The target was a Bacteroidota protein of the polyketide cyclase / dehydrase and lipid transport family, possibly just one domain of it. Its site combined a largely hydrophobic helical face with neighboring strands and loops, edged by two lysines.

Target sequence: MKPINNSAPVKAEKSIIINSDIDKVWQILTDIDNWSNWNSDISKSKINGEIRKAQTFDWKTGGTKLHSEIHTYNPKNKFGWTGKVLGVYAIHNWNLTETENGTTVLVAESMEGFLAKLFRKSFQKTLENGMTNWLELMKKECEK

Starting nanobody (VHH): EVQLVESGGGLVQAGGSLRLSCVASGIDSNLPFMAWYRQPPGNERDWVATINGDEAKAADSVKGRFTVSRDNAKNTLYLQMNSLEPEDTATYYCWDFMEDIWGQGTLVTVSS

Computed backbone of the complex, before any changes:
Amino acid sequence: MKPINNSAPVKAEKSIIINSDIDKVWQILTDIDNWSNWNSDISKSKINGEIRKAQTFDWKTGGTKLHSEIHTYNPKNKFGWTGKVLGVYAIHNWNLTETENGTTVLVAESMEGFLAKLFRKSFQKTLENGMTNWLELMKKECEK
Amino acid sequence: EVQLVESGGGLVQAGGSLRLSCVASGIDSNLPFMAWYRQPPGNERDWVATINGDEAKAADSVKGRFTVSRDNAKNTLYLQMNSLEPEDTATYYCWDFMEDIWGQGTLVTVSS
């Protein structure tokens, strides 16, 4: 798995326990075309072919238009992508672990580049708030 | 569809001032994160100034001379350029981070 950049000016890691089996959590996480139906921060999302390493997808989150490339697709375990806009490069990683009564979901992201350095404080706040919201919405969707 | 249109460029004498405007249209929401870049003749596009929310930053080469600002009611980004130098001659572009789009540019020529 491509690791997040621990030297990046902006980075965060968060986790949640979802009371649902790992198969369902994996399905909800990786069904990119359906993200906008349950995550209110995502207004558009579309994968550009079959889900696999090196496949790309295009999406809009928090008003920001993104083009992303999948660097890791290990079913029921690891899912990760990179994202680029001018001035920002991001590495976004998910890890699922089966637990006795559900699934532990770990998300980690790093953001680097000129604008990430320049606006470190606001990017950090937006990242942390966005991660929390993504995890809470995923938990809600999985536990229906 | 979001579009950016720059205006306010022209010919000016060294030491003069210009104000550039970038009007955003086709917006579903605010564009809080916008920037000015410039491309001098025969050179690559260089960063000039960025506004993100209420926070503005500018390149060292233009600090104290150029000020970026925004009028949210008009969806307009401004670049106030003072104490212009011949080295400021360039096509100036407006860029939006969230939509990742550019305007067509407006030419600024600073003569000696």
């Amino acid at each position: 798995m491509k690791p997040i950049n621990n030297s990046a000016p902006v980075k965060a890691e968060k986790s949640i326990i979802i009371n649902s089996d790992i198969d369902k959590v994996w399905q909800i996480l990786t069904d990119i075309d359906n993200w906008s139906n349950w995550n209110s921060d995502i207004s558009k999302s579309k994968i550009n072919g079959e889900i696999r390493k090196a496949q790309t997808f295009d999406w809009k989150t928090g008003g920001t238009k993104l083009h992303s490339e999948i660097h890791t697709y290990n079913p029921k375990n690891k899912f990760g992508w990179t994202g680029k806009v001018l001035g920002v490069y991001a590495i976004h990683n998910w890890n699922l672990t089966e637990t006795e009564n559900g699934t532990t979901v770990l998300v980690a992201e790093s953001m680097e580049g000129f604008l990430a350095k320049l606006f470190r404080k606001s990017f950090q706040k937006t990242l942390e708030n966005g991660m929390t919201n993504w995890l809470e919405l995923m938990k809600k969707e999985c536990e229906k | 569809e979001v579009q950016l249109v720059e205006s306010g460029g022209g010919l000016v004498q060294a030491g003069g001032s210009l104000r550039l405007s970038c009007v955003a249209s086709g917006i579903d929401s605010n564009l809080p994160f916008m920037a000015w870049y410039r491309q001098p003749p025969g050179n690559e596009r260089d960063w000039v100034a960025t506004i993100n929310g209420d926070e503005a930053k500018a390149a060292d080469s233009v600090k104290g001379r150029f000020t970026v600002s925004r009028d949210n009611a008009k969806n307009t980004l401004y670049l106030q350029m003072n104490s212009l130098e011949p080295e400021d001659t360039a096509t100036y572009y407006c860029w939006d981070f969230m939509e990742d789009i550019w305007g067509q540019g407006t030419l600024v020529t600073v003569s000696s």

Nothing was measured here: both the structures and the outcomes were computed. Numbering runs sequentially along each chain and follows no antibody scheme.

In the starting model, the binder's Phe33, Trp47 and CDR2 lay against the helical face around target Phe119, while its framework Tyr37 and Trp102 met target Leu86. CDR3 reached from there to target Lys60 and Lys65. Each mutant was made from, and compared with, the best binder so far, called the working design.

The first mutant, p.Asp100Gln in CDR3, scored far above the starting nanobody. The aspartate had no steady partner, whereas glutamine settled against target Val85, although binder Trp95 lost touch with target Leu115. A neutral amide was probably easier than a carboxylate to bring next to a nonpolar surface. This became the working design.

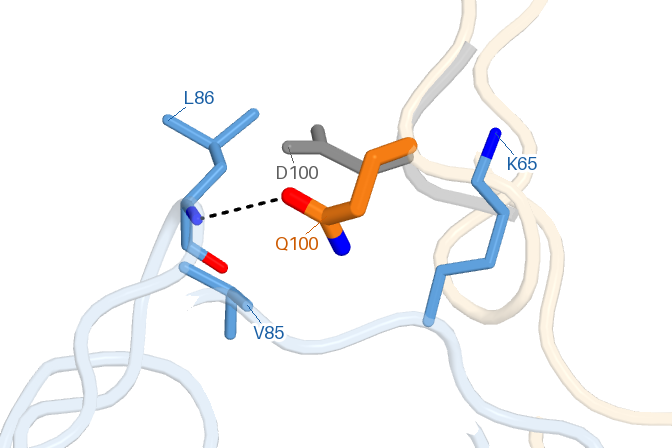
The p.Asp100Gln swap, with the old side chain gray, the new one orange, and target Lys65, Val85 and Leu86 blue. The close-ups each come from a single predicted structure, whose polar contacts are dashed; the text counts only contacts that most of the models share.

At the same position, p.Gln100Phe was predicted to be severely damaging. Glutamine had rested on target Val85, but this mutant could not be placed reliably, so no contacts explain the drop. Gln100 stayed.

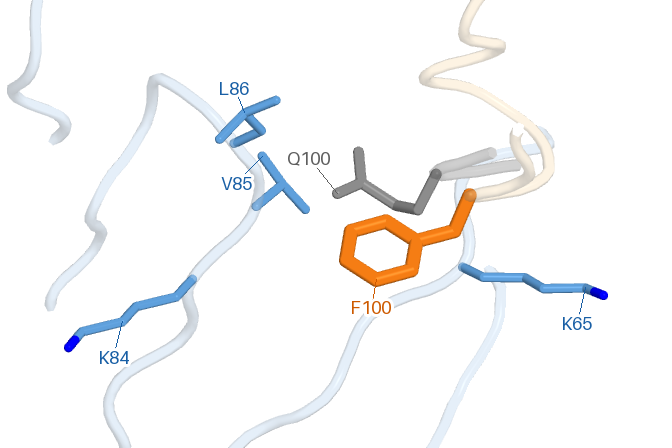
The p.Gln100Phe swap with target Lys65, Lys84, Val85 and Leu86.

Pairing p.Asn52Glu in CDR2 with p.Glu99Gln in CDR3 left the prediction about level. Like asparagine, Glu52 touched target Phe119 and hydrogen-bonded to target Ser122. Gln99 gave up the salt bridge to target Lys60 and only grazed that region, suggesting the bridge was dispensable in this combination. Neither swap was kept.

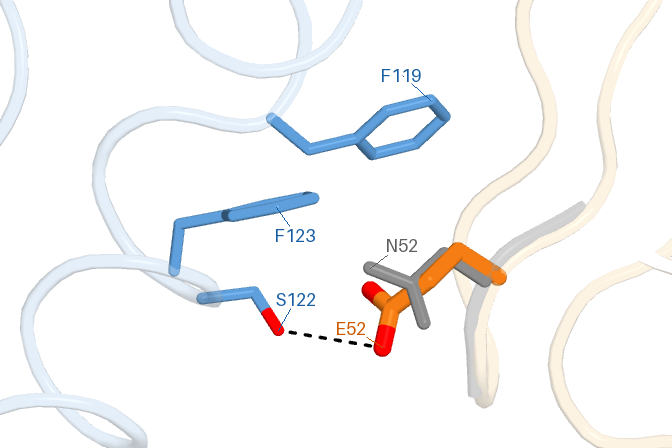
The p.Asn52Glu swap with target Phe119, Ser122 and Phe123.

Next, p.Phe33Arg in CDR1 plus p.Phe97Ser in CDR3 was strongly disfavored by the calculation. The two rings had together covered target Val85, Val88, Leu115, Phe119 and Phe123, and no dependable binding mode emerged without them. Charged or polar replacements likely suited this greasy patch poorly, though the pair could not apportion the blame.

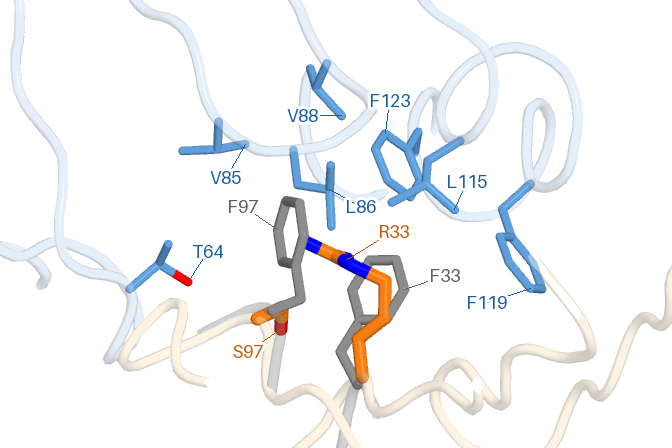
The p.Phe33Arg and p.Phe97Ser swaps with target Val85, Val88, Leu115, Phe119 and Phe123.

The CDR2 swap p.Lys57Arg was predicted to be tolerated, without a gain, and was left out. Both long, basic side chains leaned on target Leu118 and Phe119. Binder Met98 slipped off target Thr64 at no evident cost.

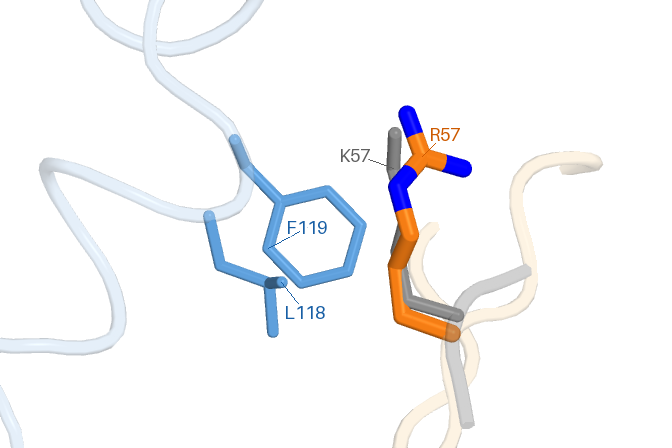
The p.Lys57Arg swap beside target Leu118 and Phe119.

In CDR3, p.Met98His was predicted to stabilize the complex. Methionine had lain against target Gly63 and Thr64, with a backbone-to-backbone hydrogen bond to target Lys65. Histidine retained that bond and the glycine contact, and added a hydrogen bond to the threonine, plausibly a better match for this polar edge. His98 joined Gln100 in the working design.

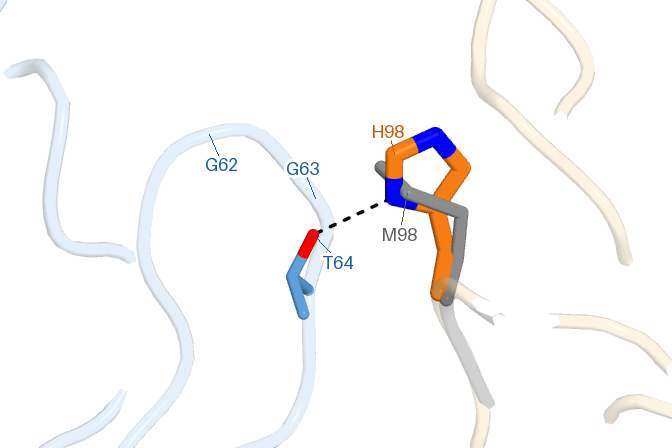
The p.Met98His swap with target Gly62, Gly63 and Thr64.

The mutant p.Thr50Asn, in CDR2, scored below the working design. Either residue touched target Phe119, but nearby binder Asn52 lost its hydrogen bond to target Ser122. The more polar amide may have been a poorer neighbor for the aromatic ring than threonine, which offers a methyl group.

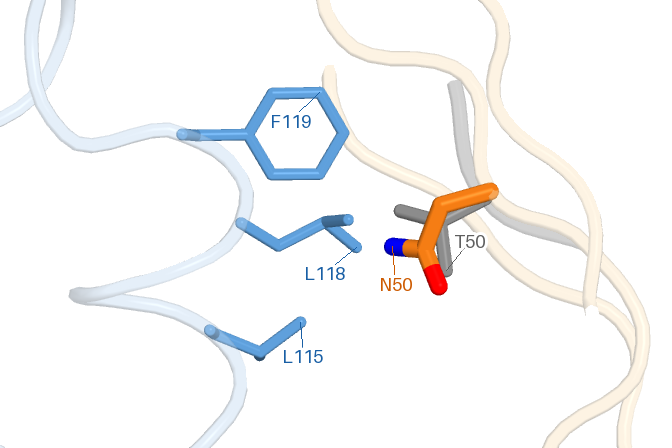
The p.Thr50Asn swap with target Leu115, Leu118 and Phe119.

Back in CDR3, p.Gln100Glu was predicted to destabilize the complex. By now, Gln100 both touched target Val85 and hydrogen-bonded to the backbone of target Leu86. Glutamate kept only the valine contact. Since the two are nearly identical in shape, the added charge or the missing amide donor was the likely cause.

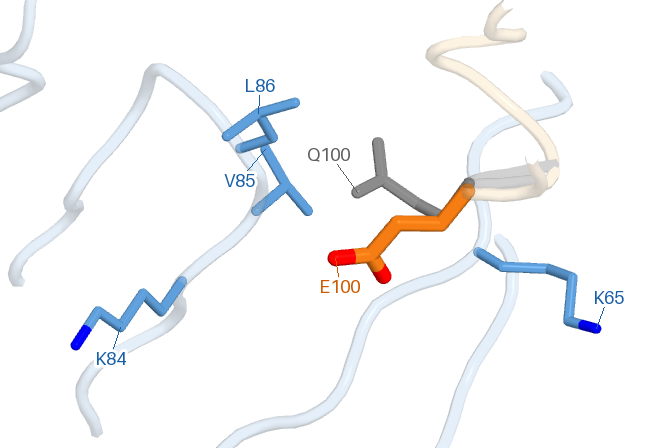
The p.Gln100Glu swap with target Lys65, Lys84, Val85 and Leu86.

The CDR3 double mutant p.Phe97Leu with p.Glu99Asn was disfavored. Phe97 had spanned target Thr64, Val85, Val88, Leu115 and Phe123, of which leucine reached only Val85. Glu99's salt bridges, by then to both target Lys60 and Lys65, dwindled to a glancing contact with the latter. Binder Gln100 gained a hydrogen bond to that lysine's backbone, apparently too little to compensate. Either swap could have been responsible.

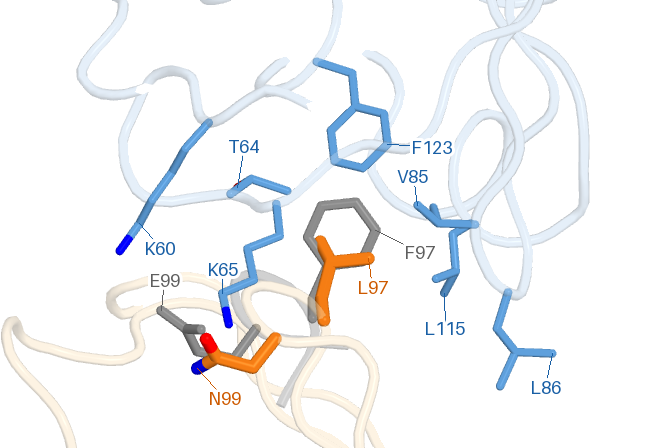
The p.Phe97Leu and p.Glu99Asn swaps with target Lys60, Lys65, Val85, Leu115 and Phe123.

On its own, p.Phe33Arg scored far below the working design. The CDR1 ring had nestled against target Phe119 and Phe123, and with arginine the binder's placement became uncertain. This swap alone was therefore enough for a large predicted loss, presumably because it put a charge into an aromatic cluster.

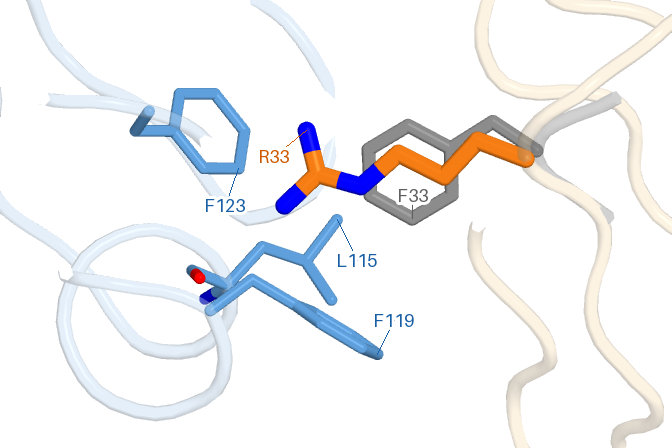
The p.Phe33Arg mutant laid onto the earlier design's pose, with target Leu115, Phe119 and Phe123.

One residue earlier in CDR1, p.Pro32Asn came out neutral and was not retained. Neither side chain consistently met the target. The hydrogen bond from binder Asn52 to target Ser122 disappeared again, which suggests that its loss alone did not explain the p.Thr50Asn result.

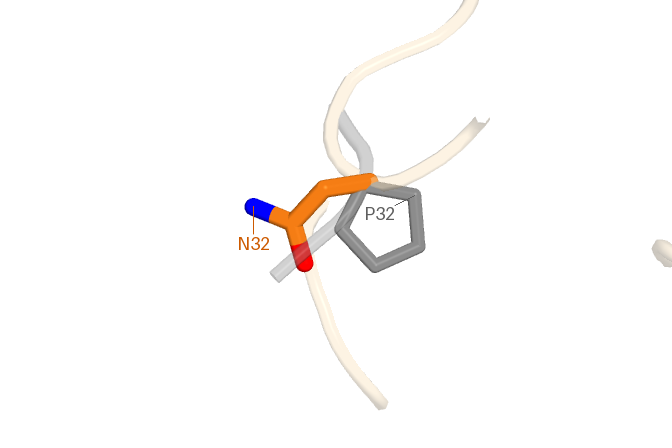
The p.Pro32Asn swap, with no target residue near enough to draw.

For p.Phe97Ala, the prediction was a greatly destabilized complex. Where the ring had bridged the target's strand valines and helical face, alanine merely brushed target Thr64. Binder Gln100 again picked up the backbone of target Lys65, but a lone methyl group probably left too much space unfilled.

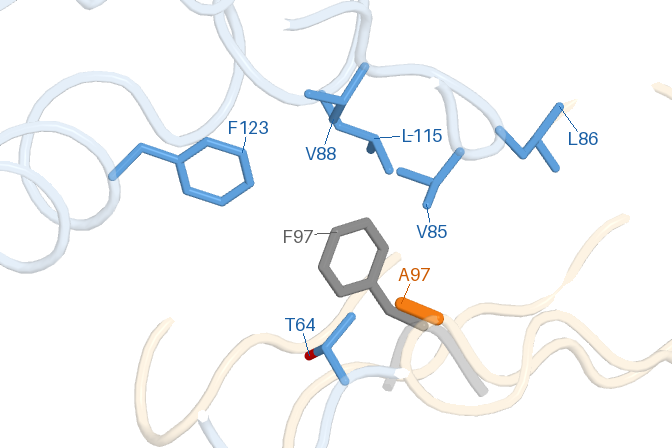
The p.Phe97Ala swap with target Thr64, Val85, Val88, Leu115 and Phe123.

Combining p.Phe33Asp with p.His98Arg was heavily disfavored. Aspartate lost the ring's contacts with target Phe119 and Phe123 and found no stable substitute. Arg98 still lay against target Gly63 and Thr64 and kept the backbone bond to target Lys65, but lacked histidine's hydrogen bond to the threonine. Given p.Phe33Arg, position 33 was the likelier culprit, although neither swap was tested alone.

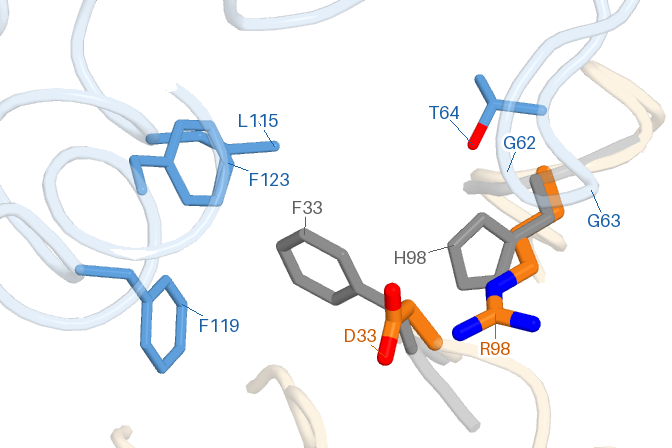
The p.Phe33Asp and p.His98Arg swaps with target Gly63, Thr64, Phe119 and Phe123.

The single swap p.Phe97Met scored about even with the working design, so phenylalanine remained. Of the ring's partners, methionine kept only target Val85, just as leucine had, and the contacts do not explain the tolerance. Perhaps a long, flexible nonpolar chain supplied bulk that alanine could not.

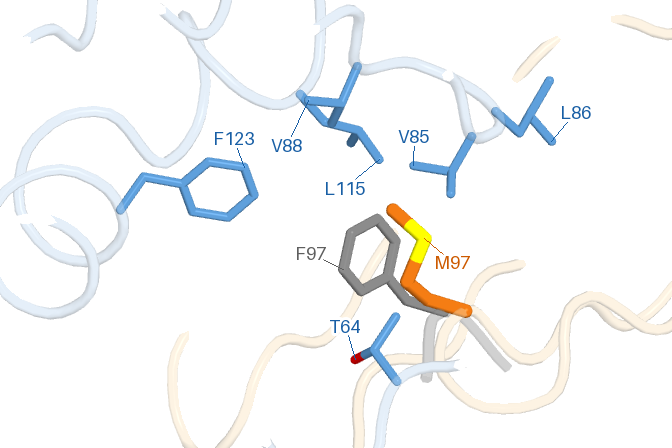
The p.Phe97Met swap with target Thr64, Val85, Val88, Leu115 and Phe123.

Together, p.Lys57Val and p.Gln100His were predicted to be tolerated, with no net change. The shorter Val57 held target Phe119 but let go of target Leu118. His100 stayed on target Val85, touched target Lys65, and hydrogen-bonded to that lysine's backbone instead of Leu86's. Position 100 thus seemed able to accept a ring if it was polar. Neither swap was carried forward.

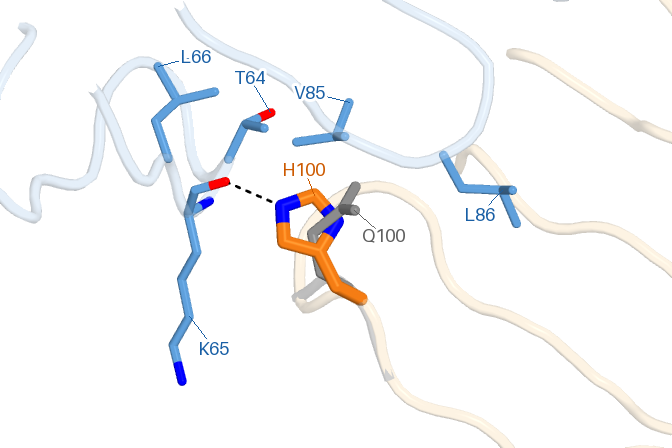
The p.Gln100His swap with target Lys65, Val85 and Leu86.

The mutant carrying p.Asp28Glu in CDR1 and p.Thr50Ile in CDR2 was favored by the calculation, and both swaps were kept. Residue 28 had no lasting target contact before or after, while isoleucine, like threonine, sat against target Phe119. A more hydrophobic partner for that ring would explain the gain and fit the drop with asparagine, but the two swaps were never separated.

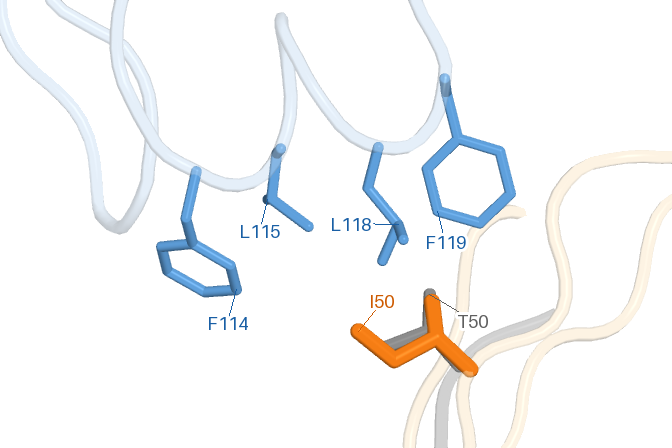
The p.Thr50Ile swap with target Phe114, Leu115, Leu118 and Phe119.

That mutant was the best overall. It carried p.Asp28Glu, p.Thr50Ile, p.Met98His and p.Asp100Gln, scored far above the start, and had a confidently predicted interface.

Final sequence: EVQLVESGGGLVQAGGSLRLSCVASGIESNLPFMAWYRQPPGNERDWVAIINGDEAKAADSVKGRFTVSRDNAKNTLYLQMNSLEPEDTATYYCWDFHEQIWGQGTLVTVSS

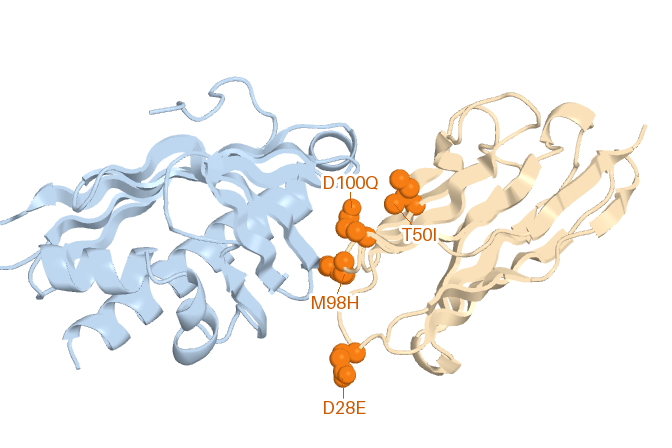
The whole final complex, with the target pale blue, the binder pale orange, and side chains that differ from the start as orange spheres.

For this target, the predictions favored a hydrophobic center with a hydrogen-bonding rim. The center relied on binder Phe33 against target Phe119 and Phe123, and on a large nonpolar residue at binder position 97, either phenylalanine or methionine. Isoleucine at binder position 50 probably helped. The binder's Tyr37, Trp47, Trp95 and Trp102 covered target leucines but were never varied.

At the rim, the calculation preferred binder His98, bonded to target Thr64, and an uncharged polar residue such as glutamine at binder position 100, within reach of the target backbone. Binder positions 32, 52 and 57 looked more forgiving, and the evidence on Glu99's salt bridges was mixed. The binder choices that the predictions argued against were a charge at 33, a small side chain at 97, asparagine at 50, and an acid or phenylalanine at 100.